Interface edits in a minibinder for a Lysobacter DUF3247 family protein

Target, the DUF3247 family protein from Lysobacter: MNPTAERVFTRPEDIEHLRGQIRELCEGAFVRLTLRDGDVQQGTVSARPQAQVFFGPDGEEGTNATVRLVDPAMDPVGATQREFWLDQIVRIERLDPP

Starting binder: DVEFNNETTPIGDDTWNVVMSFTDDRTGKSYTNIMKITGAKDWSKAQQVIDLYQFIIYQMIKKGEFSFEKLKEKAKKLEEKRGVTIEQELIEN

Predicted structure:
């Protein structure tokens, strides 16, 4: 029933960290993401991530989330999205004006 | 601002039930869209479609152009572009 993830979280402090990331990733925000491998990605958040239950690689249930970015100038109907798991993200910068 | 809450449930190999709830804080209006998406072979593809559908609603609300008829038009184009079928019933609460 639940989808799978490479990593899942069960500890309250880890889940609170995910919630903090989710708070920074509102719909329409133009963001820069720094990933664990040092890669940097930019785009507009198409939908605020939702924390969900996933099965990890050992079959354990836990929490994670995904975010998708679109290019800011594209019509959503035709937009290409890049998907990121929140555990891959080490830094989130909001680039659009407040 | 627009806030969304989605409940997504697989009901077949490529078929998903989505209950999408959103509230436009500026007008105080709340909506529930009861959807069935067919043609998304896995969770990631389903989420891609759901995110774009949600973003369409978000943009329409931000521009003050939200209407059920316009949403249906955009959903039809999204179906064609993404190779999915989107059945929906939008309810204003």
């Amino acid at each position: 029933m639940n989808p799978t993830a490479e990593r899942v979280f069960t500890r309250p402090e880890d889940i609170e960290h995910l919630r903090g990331q989710i708070r920074e990733l509102c719909e329409g925000a133009f963001v820069r993401l720094t990933l664990r491998d040092g890669d940097v990605q930019q785009g507009t958040v198409s939908a605020r991530p939702q924390a969900q239950v996933f099965f990890g690689p050992d079959g354990e249930e836990g929490t994670n989330a995904t975010v998708r970015l679109v290019d800011p100038a594209m019509d959503p109907v035709g937009a290409t999205q890049r998907e990121f798991w929140l555990d891959q993200i080490v830094r989130i910068e909001r680039l659009d004006p407040p | 601002d627009v806030e969304f809450n989605n409940e997504t449930t697989p009901i077949g190999d490529d078929t998903w039930n989505v209950v999408m709830s959103f509230t436009d804080d500026r007008t105080g209006k709340s909506y529930t869209n009861i959807m069935k998406i067919t043609g998304a072979k896995d969770w990631s593809k389903a989420q891609q479609v759901i995110d774009l559908y949600q973003f369409i609603i978000y943009q329409m609300i931000k521009k003050g152009e939200f209407s059920f008829e316009k949403l249906k038009e955009k959903a039809k184009k999204l179906e064609e572009k993404r190779g999915v079928t989107i059945e929906q019933e939008l309810i204003e609460n």

All structures and binding outcomes here were predicted by computation, and none was measured in an assay.

1. The binder edits Q48M (helix 1) and K77R (helix 2) were expected to reduce affinity sharply against the starting baseline. Q48 had made a backbone hydrogen bond to target Q81, and K77 had rested against target V77. The candidate could not be placed reliably, so its new contacts were unknown.

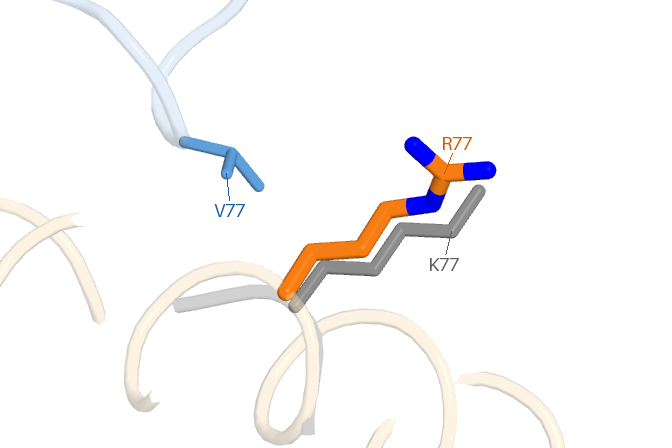
K77R near target V77, overlaid on the earlier pose, with the old side chain gray, the new one orange and target residues blue. Dashes in these pictures mark polar contacts in a single prediction; the text follows the consensus of the predictions, so the two can differ.

2. S44P and Q48K, both in helix 1, made binding much less likely, by the model. The original residues had hydrogen-bonded to target E83 and Q81, respectively. Proline lacks serine's hydroxyl and constrains the backbone, but with no dependable pose, neither edit could be singled out.

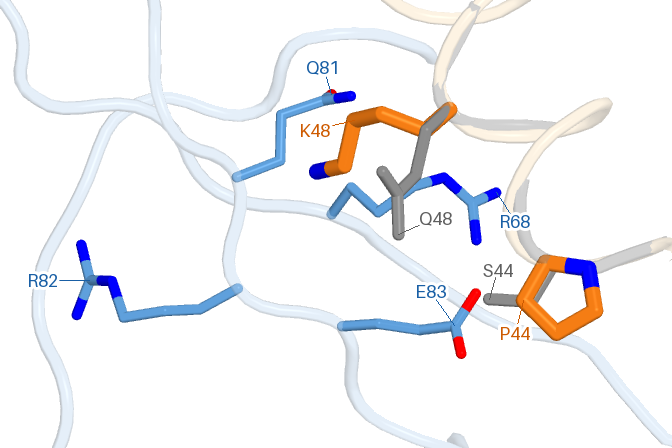
Q48K and S44P overlaid on the earlier pose, near target R68, Q81 and E83.

3. Q48L with L78R in helix 2 was far inferior by the score. Binder L78 had offered target V77 a nonpolar partner, a role that suits arginine poorly. Again no reliable complex emerged, as with both earlier replacements of binder Q48, although none had been made alone.

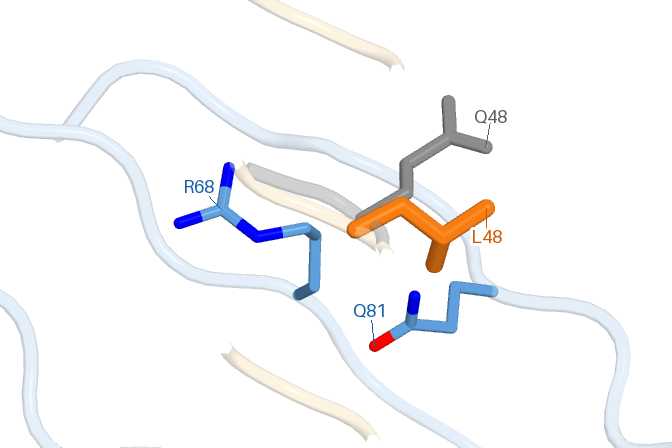
Q48L overlaid on the earlier pose, near target R68 and Q81.

4. S44K and K77I were computed to be strongly unfavorable. Binder K44 replaced serine's hydrogen bond to target E83 with a salt bridge, while I77 stayed against target V77 and binder I56 joined it. These plausible contacts did not explain the drop.

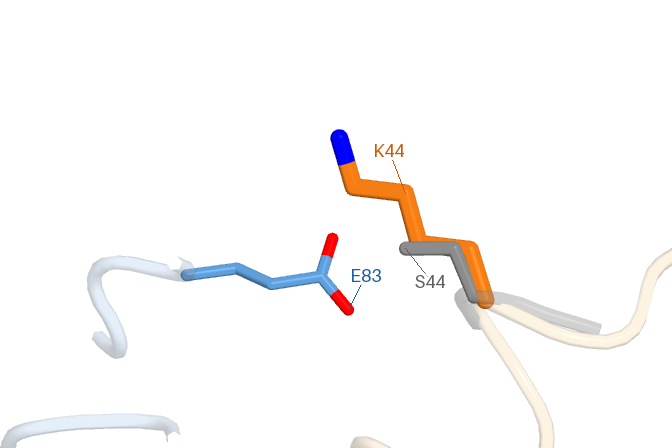
S44K beside target E83.

5. N5R in strand 1 and Y58F in helix 1 were expected to enhance affinity, and both entered the baseline. Binder position 5 only grazed target Q50 before and after. F58 gave up tyrosine's hydrogen bond to the target E27 backbone but kept its ring against target E27 and G28, suggesting that the hydroxyl was dispensable.

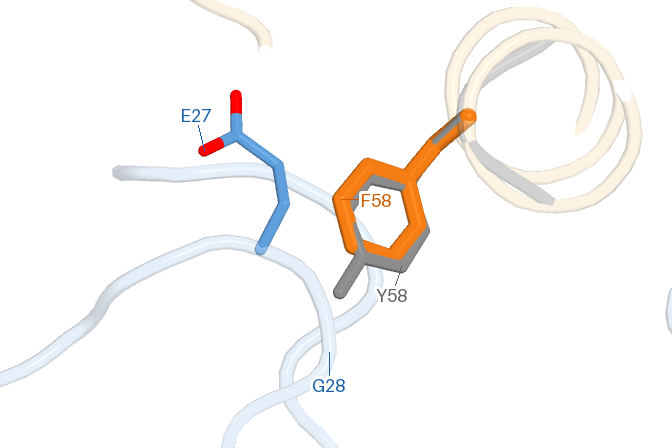
Y58F beside target E27 and G28.

6. With F58M and K77A, the candidate was much less likely to bind, by the model. Both positions kept their partners, and binder L52 reached target P76. However, binder Q54 lost its hydrogen bond to target E27, and binder Q59 left P76. Flexible methionine may have supported this end of the helix less well than a flat ring.

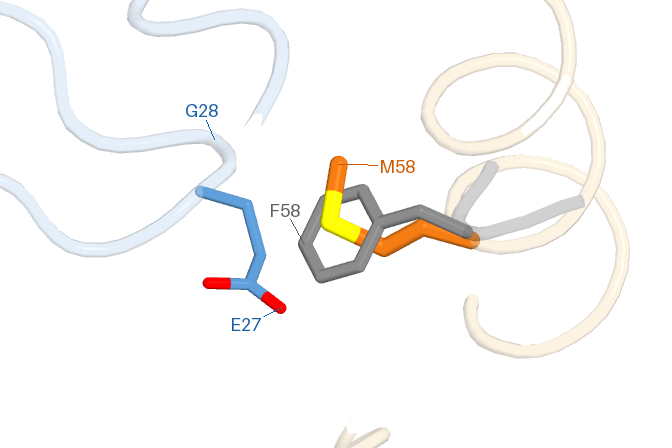
F58M beside target E27 and G28.

7. Q47M in helix 1, paired with K77E, was superior by the score and gave the new baseline. Methionine lay against target R68, which glutamine had only brushed, plausibly covering the arginine's hydrocarbon stem. Binder E77 kept contact with target V77 but sat near the like-charged target D75. The gain came despite that charge and the loss of the binder's D51 hydrogen bond to target S46 and Q59 contact with target P76.

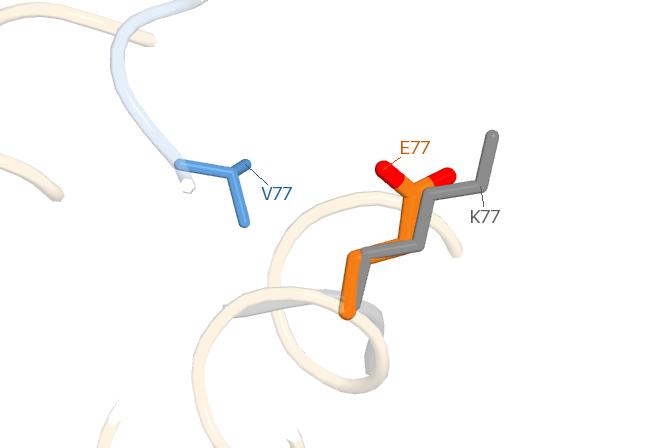
K77E beside target V77.

8. F55Q in helix 1 and R82K in helix 2 were expected to reduce affinity greatly. Binder F55 had covered target T44, S46, V70 and P76, while binder R82 had hydrogen-bonded to the backbone of target V77 and A79. No trustworthy pose emerged, but polar glutamine was probably a poor substitute for a ring on that partly nonpolar patch.

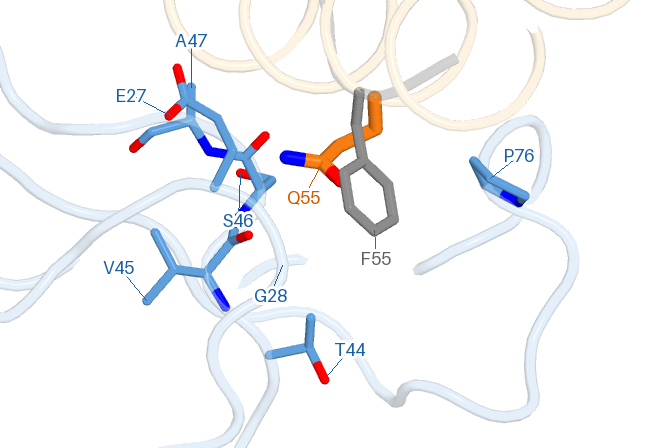
F55Q overlaid on the earlier pose, near target T44, S46 and P76.

9. The strand 1 edits F4W and P10I were computed to be unfavorable. Tryptophan turned a glancing contact with target E27 into packing and a hydrogen bond, and binder D51 regained its bond to target S46. Isoleucine, like proline, only skimmed the target's N-terminus. The added contacts left the decline unexplained.

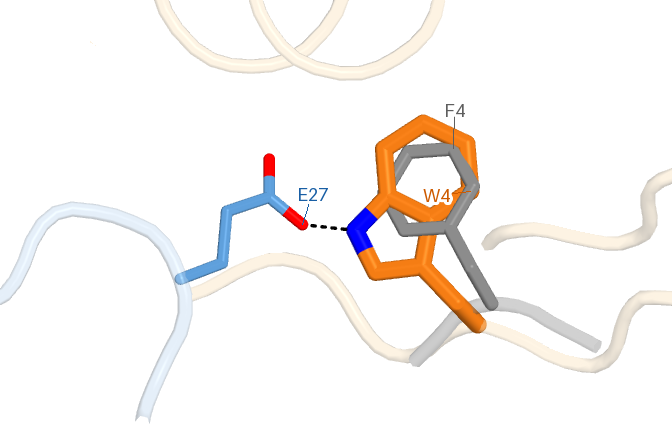
F4W beside target E27.

10. P10D and the helix 1 edit K45E made binding more likely, by the model, and were carried forward. Binder position 10 still only grazed target M1, and position 45 had no lasting target contact either way. Binder Q48, however, gained hydrogen bonds to target Q81, including to its backbone, so the benefit may have been indirect.

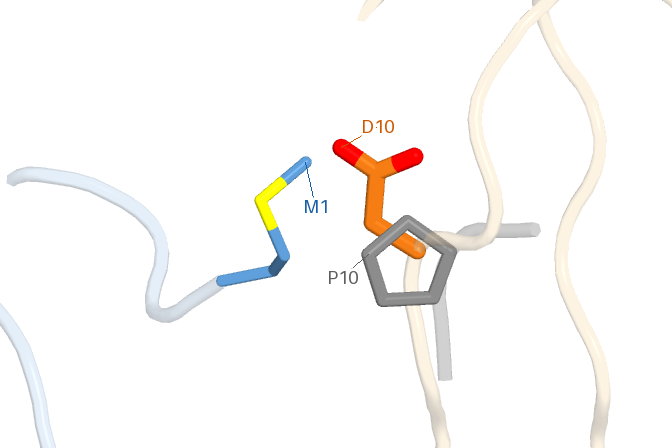
P10D beside target M1.

11. L52Y and I56V in helix 1 left the candidate far inferior by the score. Binder position 52 moved from target Q81 to target P76 and V77, which the shortened residue 56 no longer held. Although new contacts formed elsewhere, binder F55 also lost target T44. The bulky tyrosine apparently could not stand in for the original aliphatic pair.

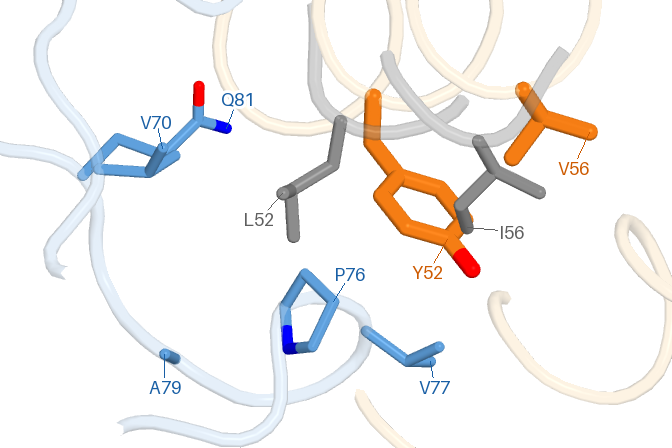
L52Y and I56V near target P76, V77 and Q81.

12. For L52M and Q54N in helix 1, a large reduction in affinity was expected. M52 kept target Q81 and added target P76. N54 stayed against target A47 but lost the hydrogen bond to target E27, perhaps for lack of reach. Hydrogen bonds from binder Q48 to target Q81 and from binder R82 to target V77 also disappeared.

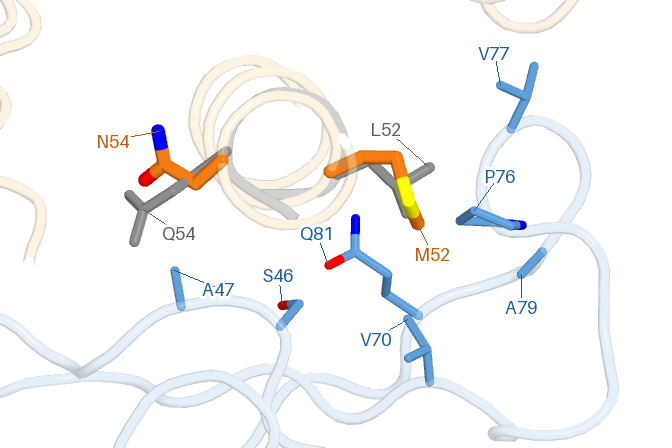
L52M and Q54N near target A47, P76 and Q81.

13. K74M and R82K in helix 2 were about even with the baseline by the score and were not kept. Binder position 74 traded a salt bridge with target D75 for contact with target V77, while K82 lost arginine's bonds to the target backbone. Unless M74 compensated, lysine was tolerable here, which pointed to F55Q as the likelier problem in candidate 8.

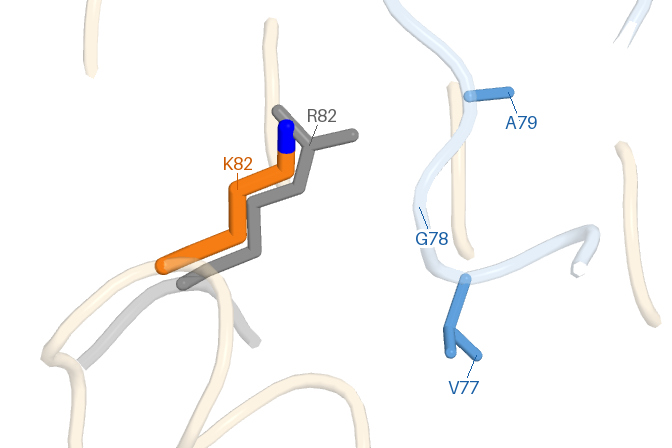
R82K near target V77, G78 and A79.

14. F4R and I56A were computed to be highly unfavorable. Binder R4 hydrogen-bonded to target Q50, which phenylalanine had only brushed, but approached the positive target R68, and binder N6 lost its backbone bond to Q50. Alanine, like valine before it, lost isoleucine's hold on target P76 and V77. Both repulsion and lost packing could have contributed.

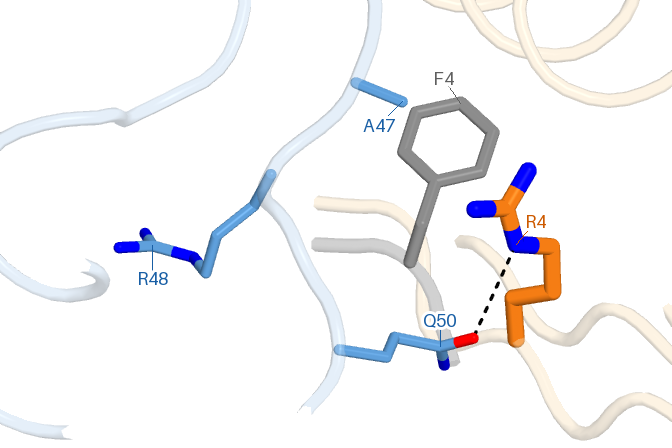
F4R near target A47, R48 and Q50, with the old binder overlaid on the new pose.

15. A candidate carrying L52F and R82Q was far less likely to bind, by the model. F52 spread beyond target Q81 to V70, G78 and A79, and Q82 bonded to the target backbone at G78 instead of V77 and A79. Binder I56 lost target P76 and binder K81 lost target V77, suggesting a disturbed fit around that loop.

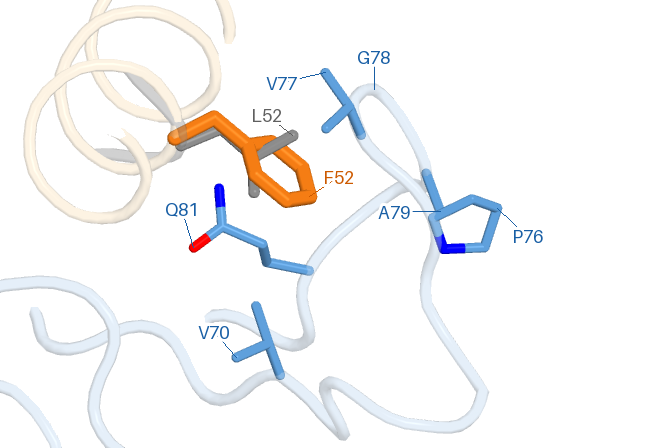
L52F near target V70, G78, A79 and Q81.

16. A46V in helix 1 and the reversion E77K were inferior by the score. Binder position 46 had no stable target contact with either residue. Lysine kept target V77 and removed the like-charge pairing with target D75, yet binder Q48 lost its bond to the target Q81 backbone. That loss may have outweighed any electrostatic relief.

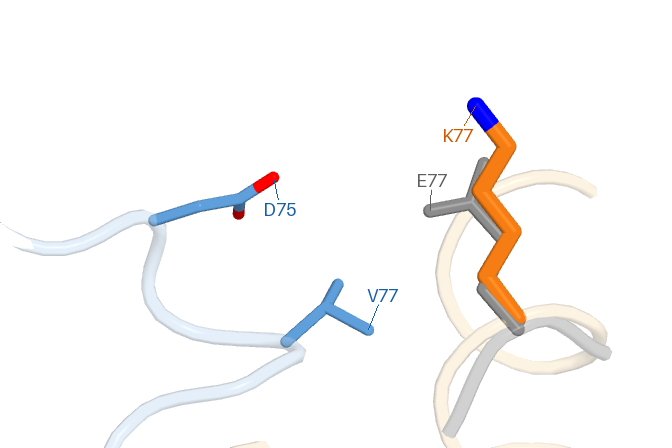
E77K near target D75 and V77.

17. D51Y in helix 1, together with E77K, was expected to reduce affinity severely. Binder D51 had nestled against target A47 and R68, forming a salt bridge with the latter, and E77 had touched target V77. The candidate had no reliable placement. Since E77K had accompanied a smaller drop before, swapping the compact acid for a large neutral ring was the likelier cause.

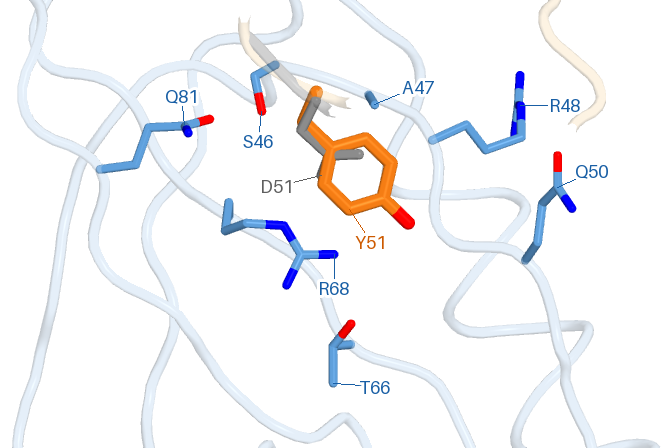
D51Y overlaid on the earlier pose, near target S46, A47 and R68.

The best design carried N5R, P10D, K45E, Q47M, Y58F and K77E. It was far superior to the start by the score, with a confidently predicted interface.

Final binder: DVEFRNETTDIGDDTWNVVMSFTDDRTGKSYTNIMKITGAKDWSEAMQVIDLYQFIIFQMIKKGEFSFEKLKEKAKELEEKRGVTIEQELIEN

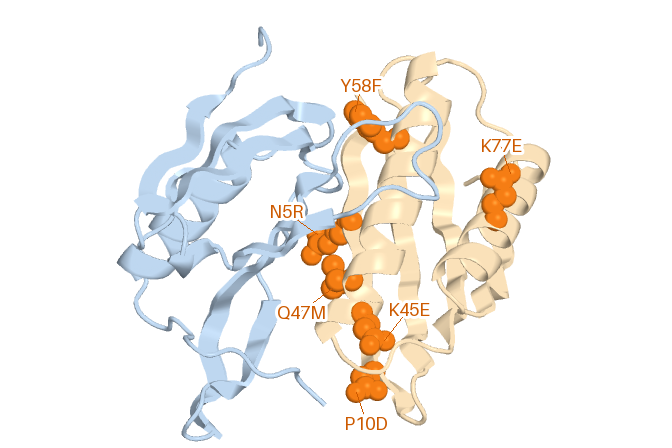
The final complex, with the target pale blue, the binder pale orange and side chains that differ from the start as orange spheres.

The predictions favored an interface carried by binder helix 1. Its aromatic residues were W43 against target P3, Q52 and F54; F55 over target T44, S46, V70 and P76; and F58 against target E27 and G28. Aliphatic side chains suited the positions between them: M47 at target R68, L52 at target Q81, and I56 at target P76 and V77. The favored polar pairings were binder D51 with target R68, S44 with target E83, Q48 with target Q81, and Q54 with target E27. At the edges, binder N6 made a backbone bond to target Q50, while binder K74, E77, K81 and R82 met the target loop from D75 to A79.

Because edits came in pairs, lessons about single positions remained inferences. On the binder, the predictions argued against replacing S44, Q48 or D51, removing the rings at 55 or 58, exchanging L52 for longer or bulkier residues, and shortening Q54 or I56. They favored preserving that fitted helix face over simply adding contacts.